# Tuning a minibinder against a Pelagibacterium GAF protein

The target is a GAF domain-containing protein from Pelagibacterium: MSFQSQIEVFDGLHHVLATGDRPALYDAVDQALQNLVGHKLFTLLIMLPGGQEVQRFWSNNPAAYPVSGRKKMGETPWGDLVIRKRQPFLGRDMDAIRWAYFDHELIASLGLGSAINVPIIAQNTLLGTIAILDVEHHYDEEKLAIAMRMAPFLVDAFRQEIALAV

The starting binder has 89 residues: DDDDDDDDDDDEDRDRFINVLNAYFQSLQFFASQAKDDDDDEEAFIKSVRKALAYLIKMARDFDDETIKVMLSIFIILVLLLLIKIKDD

This is the structural model for those sequences.
Amino acid sequence: MSFQSQIEVFDGLHHVLATGDRPALYDAVDQALQNLVGHKLFTLLIMLPGGQEVQRFWSNNPAAYPVSGRKKMGETPWGDLVIRKRQPFLGRDMDAIRWAYFDHELIASLGLGSAINVPIIAQNTLLGTIAILDVEHHYDEEKLAIAMRMAPFLVDAFRQEIALAV
Amino acid sequence: DDDDDDDDDDDEDRDRFINVLNAYFQSLQFFASQAKDDDDDEEAFIKSVRKALAYLIKMARDFDDETIKVMLSIFIILVLLLLIKIKDD
């Protein structure tokens, strides 16, 4: 994708952001990530107040990854990296997926084997994450750097989702 | 007791403008970091800056708010610094 084509994708995102329509924004972020880096699974999770529970509130595959109630985060290497350290996750292959995800067997059954998690952070507070997954070896550092640029678009929207969940 | 719903609507619109402005600036910072040292990428970045300014100025016209005018002025200064950085590279 050319530099100019990337700018045009972001122009579309800025337009949707200005509308204040959160479902339209989530769909636009899904499509922007599809165009910029590709994915087969796209989900959005918020951190609930208290910092120990998450909620998936958006999914492009609700049969496998439904919009969910509150889940207590277990102690996992993924939770330590993304939740506690507020770092992005890049899993290039199934070894990384097994390391990070307790549901790695479901992920494999869907033909998926690589993942990016983008933390949505404002003022040193983790608001939630974007998760995108694709076939093994699909993601790399360049794709991670691009995916990280979606976070600013979601800050205000995630604050609103968190407020509604309480 | 805060029962003035009209003020709440104005605050929400101002917050939306600030949110769009912040996202735009972070996008421009990213574009500046990705632009190659060539004329085509520089031209595309400058066009993106012009689009961002035109859009934010249009949004700002709906507000008679000195805070928004100040924030837009700060945005312009910060973008000019990005343009200088692009030219120096």

Two binder helices lie against a helical target surface that includes hydrophobic F3, I7, F10 and F153, polar H14, and charged D11, R149 and D156. All structures and binding effects here come from a prediction model, not from experiments. Each round modifies the template, the best design so far.

## 1. What does Q26D do on the first helix?

Q26D is expected to enhance affinity. The binder's glutamine rests against target P152. Aspartate keeps that contact and also meets target R149 in a salt bridge, a likely source of the gain. Q26D joins the template.

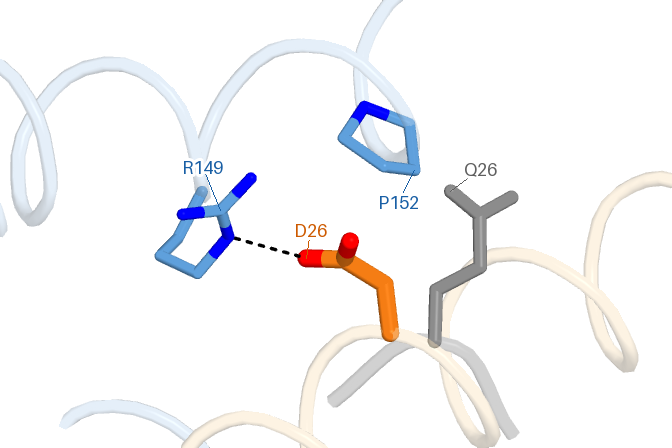
Q26D beside target R149 and P152, with the old side chain gray, the new one orange and target residues blue. Only one of the repeated predictions is pictured each time, with dashes for its possible hydrogen bonds; the discussion ignores those that don't recur across predictions.

## 2. How does N19Q/D41L fare?

With N19Q/D41L, expected affinity stays about level. Binder position 19 still touches target D156, and position 41, on the second helix, still touches target F3. Neither the longer amide nor the greasier leucine finds a new partner, and the template stands.

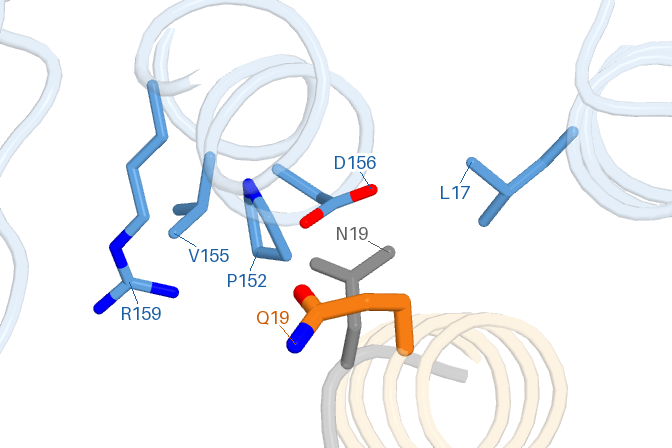
N19Q with target L17, P152, V155, D156 and R159.

## 3. What happens with D26S?

D26S is expected to reduce affinity. Serine stays against target P152 and hydrogen bonds to R149, but this neutral bond seems a poor exchange for the salt bridge.

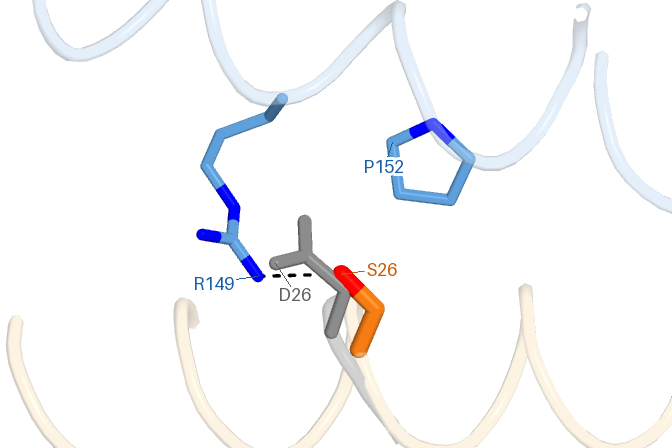
D26S next to target R149 and P152.

## 4. What about F45H on the second helix?

A large drop in affinity is expected from F45H. The binder's F45 leans on target F3, and with histidine there the model finds no reliable binding arrangement. The smaller, more polar ring may suit this hydrophobic contact poorly, or may unsettle the binder itself.

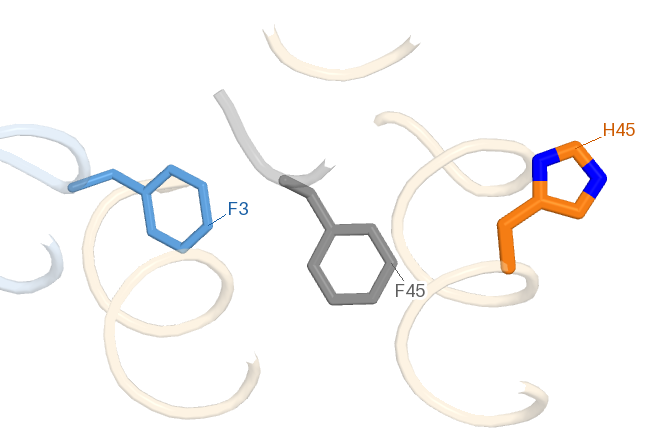
F45H overlaid on the template's pose, near target F3.

## 5. Where does Y24F/K51R lead?

Together, Y24F/K51R are expected to reduce affinity. Without its hydroxyl, the binder's ring at 24 still meets target H14 and adds L17, while arginine at 51 preserves the salt bridge to target D11. Binder F30 slips off target Q6 and F10, but the loss cannot be assigned to either substitution.

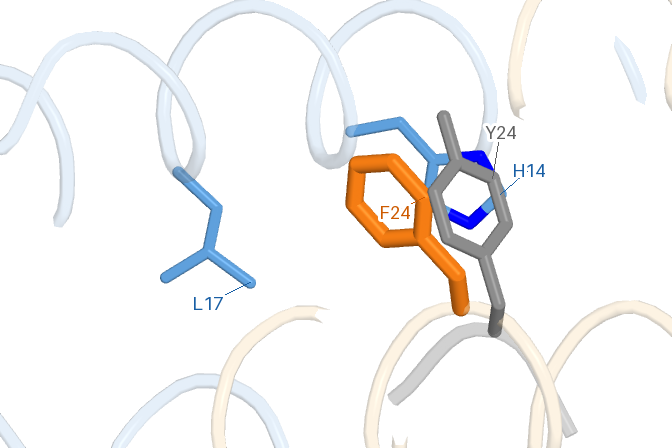
Y24F beside target H14 and L17.

## 6. How does the interface respond to F30L?

F30L is expected to reduce affinity sharply. The binder's F30 nestles among target Q6, F10, I146 and R149, and the leucine variant has no dependable docked structure. Hydrophobic character alone appears insufficient, so the ring's size and flat shape probably matter.

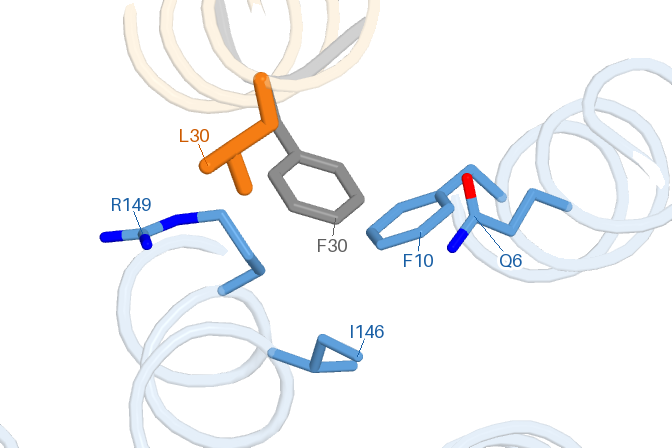
F30L superimposed on the template's pose, among target Q6, F10, I146 and R149.

## 7. And F30Q?

For F30Q, too, expected affinity falls steeply, and the binder's placement becomes uncertain. Like leucine, glutamine lacks the ring, and it also brings a polar amide to the spot beside target F10 and I146.

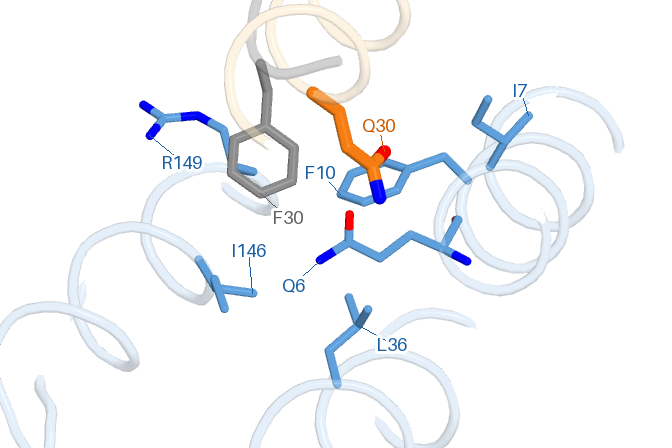
F30Q laid onto the template's pose, with target Q6, I7, F10, L36, I146 and R149.

## 8. What does D26E change?

D26E is expected to reduce affinity. Glutamate retains the negative charge and the contact with target P152, yet loses the salt bridge to R149. Its extra methylene apparently puts the carboxylate in the wrong place.

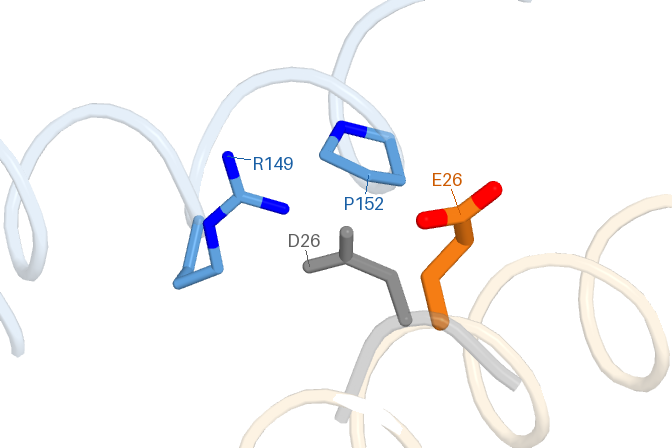
D26E alongside target R149 and P152.

## 9. What comes of Y24V?

Lower affinity is expected with Y24V. Valine still touches target H14, but offers much less surface than tyrosine and no hydrogen-bonding group. Binder F30 also loses target Q6 and F10, hinting at a wider shift in fit.

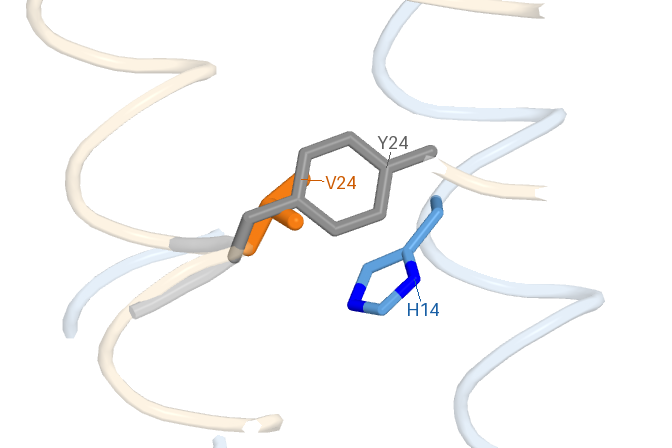
Y24V against target H14.

## 10. How does S27Q play out?

S27Q is expected to reduce affinity greatly. The binder's S27 hydrogen bonds to target H14 from the middle of the interface, and the glutamine variant yields no trustworthy pose. There may simply be no room for the longer side chain.

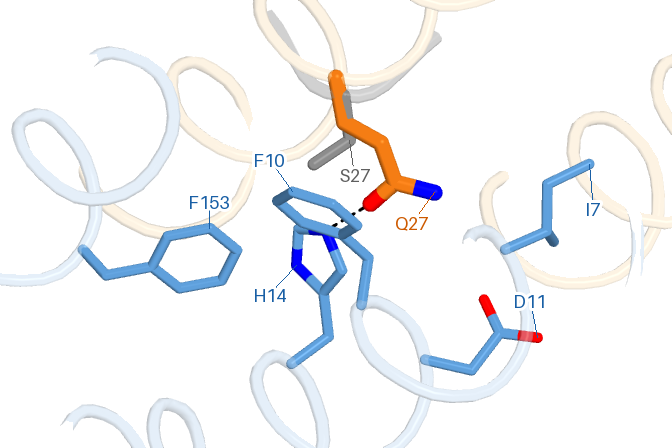
S27Q amid target I7, F10, D11, H14 and F153.

## 11. What does N19L/F30Q do?

Expected affinity is far lower with N19L/F30Q. Leucine at binder position 19 touches target L17 as well as D156, but glutamine at 30 keeps only R149 from the ring's old neighbors, and binder D26 loses its salt bridge. F30Q was already very costly alone, and N19L does not rescue it.

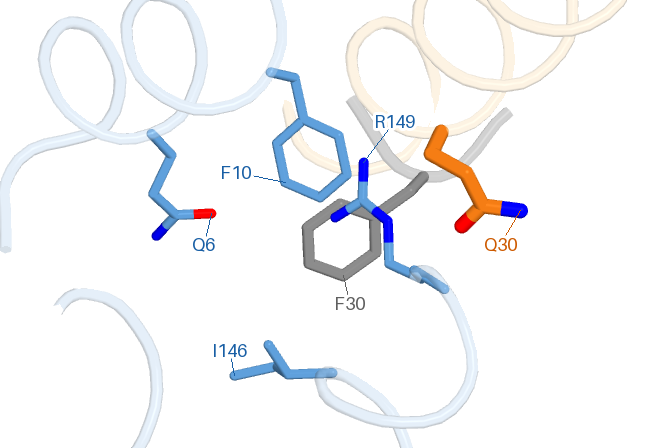
F30Q with target Q6, F10, I146 and R149.

## 12. What about R16S/D41E?

R16S/D41E is expected to reduce affinity substantially. The binder's R16 hydrogen bonds to the backbone of target A18, whereas the short serine makes no lasting contact. Glutamate at 41 stays against target F3. Losing arginine's reach is a plausible cause, though neither substitution is tested alone.

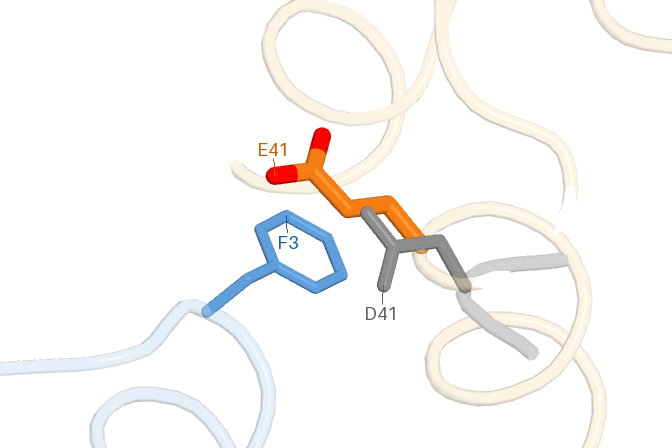
D41E next to target F3.

## 13. How does D26N compare?

D26N is expected to reduce affinity. Asparagine is nearly aspartate's shape but uncharged, and it holds target P152 while losing R149. Taken with serine and glutamate, this suggests that binder position 26 needs both negative charge and short reach.

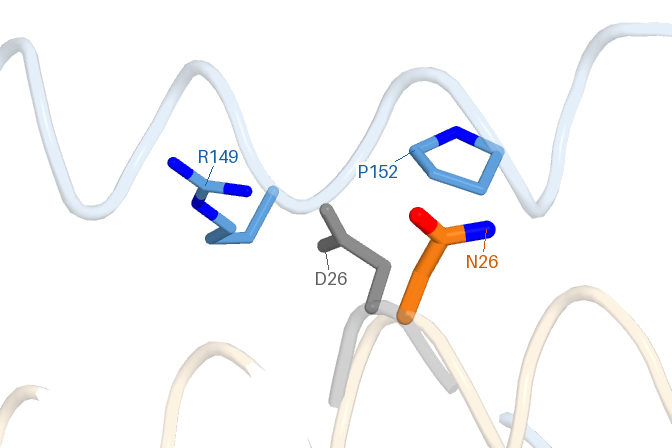
D26N near target R149 and P152.

## 14. What follows from A23L?

A23L leaves expected affinity essentially unchanged. Like alanine, the binder's leucine sits on target P152 and F153, and a backbone hydrogen bond to H14 appears. Meanwhile binder D26 loses P152 and its salt bridge, so gains and losses may cancel. The template keeps alanine.

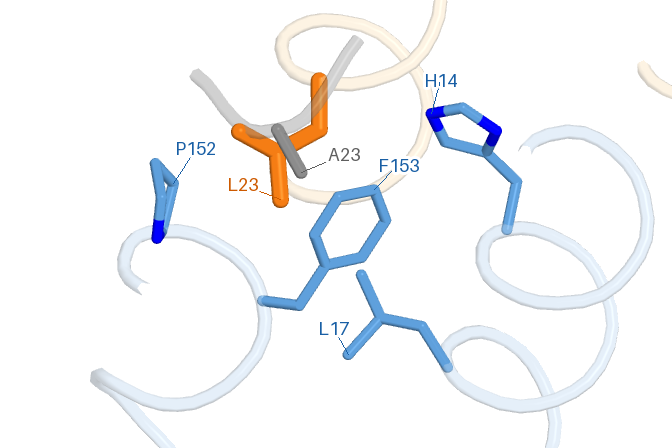
A23L among target H14, L17, P152 and F153.

## 15. What is the effect of V20I?

Little difference in affinity is expected from V20I. The binder's valine only grazes target L17, while the larger isoleucine settles against both L17 and A18. This extra hydrophobic contact brings no clear benefit, so valine stays.

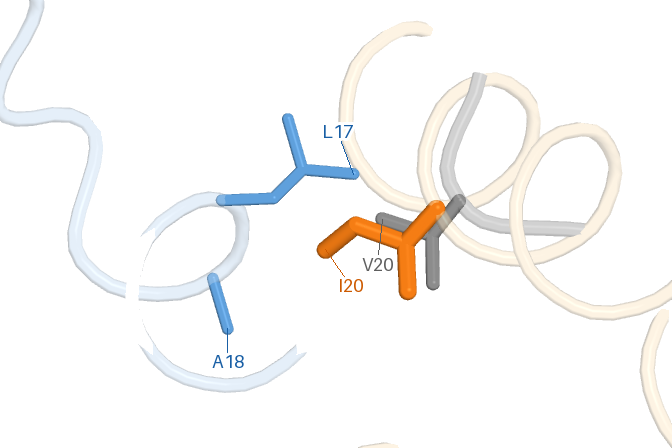
V20I beside target L17 and A18.

## 16. How does N19D/F31L turn out?

N19D/F31L is expected to enhance affinity. Aspartate at binder position 19 adds contact with target V155 and a salt bridge to R159, despite lying close to the like-charged D156. Leucine at 31 keeps phenylalanine's contacts with target F3, I7 and F10 and adds Q6. Binder Y24 also gains a hydrogen bond to the backbone of target H14. Either substitution, or both, could be responsible, and the pair joins the template.

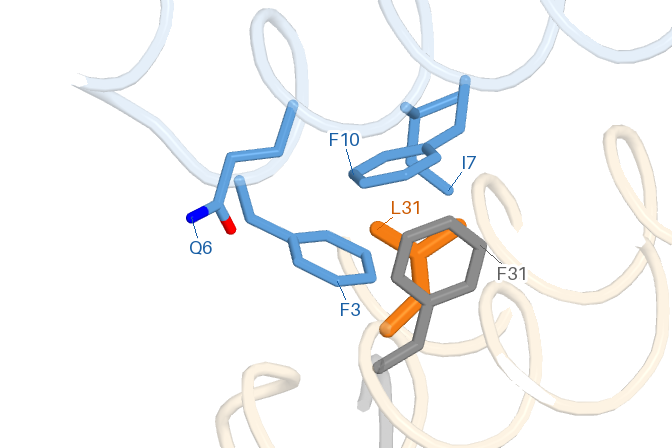
F31L against target F3, Q6, I7 and F10.

## What this target wants

The best design carries N19D/Q26D/F31L and is expected to have much higher affinity than the start: DDDDDDDDDDDEDRDRFIDVLNAYFDSLQFLASQAKDDDDDEEAFIKSVRKALAYLIKMARDFDDETIKVMLSIFIILVLLLLIKIKDD

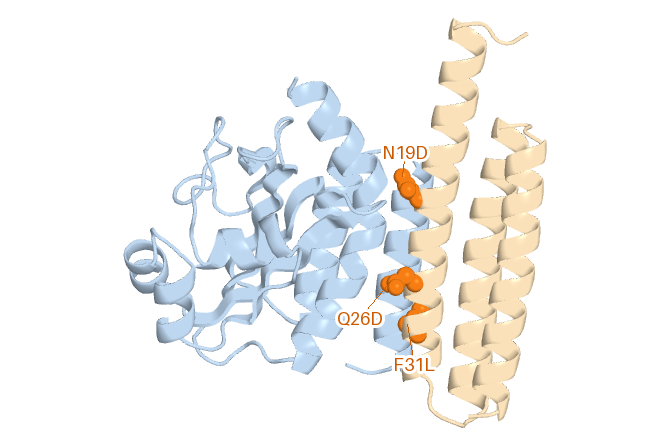
The final complex, with the target pale blue, the binder pale orange and side chains that differ from the start as orange spheres.

The predictions favor a hydrophobic center with well-placed charges around it. On the binder, that means phenylalanine at 30 against target F10, I146 and R149, and phenylalanine at 45 against target F3. Leucine at 31 fits the same patch. Around target H14, they favor a small hydrogen-bonding serine at binder position 27 and tyrosine at 24.

Aspartate at binder position 26, paired with target R149, is the best-supported improvement. Aspartate at 19 faces target R159, though its benefit is seen only together with F31L. Binder K51 pairs with target D11 and, like R16, is worth keeping on the evidence of paired substitutions.

The predictions argue against replacing the rings at binder positions 24, 30 and 45 with smaller side chains, enlarging S27, or neutralizing or lengthening D26. Extra hydrophobic bulk at 20 or 23 is tolerated but offers no clear predicted gain.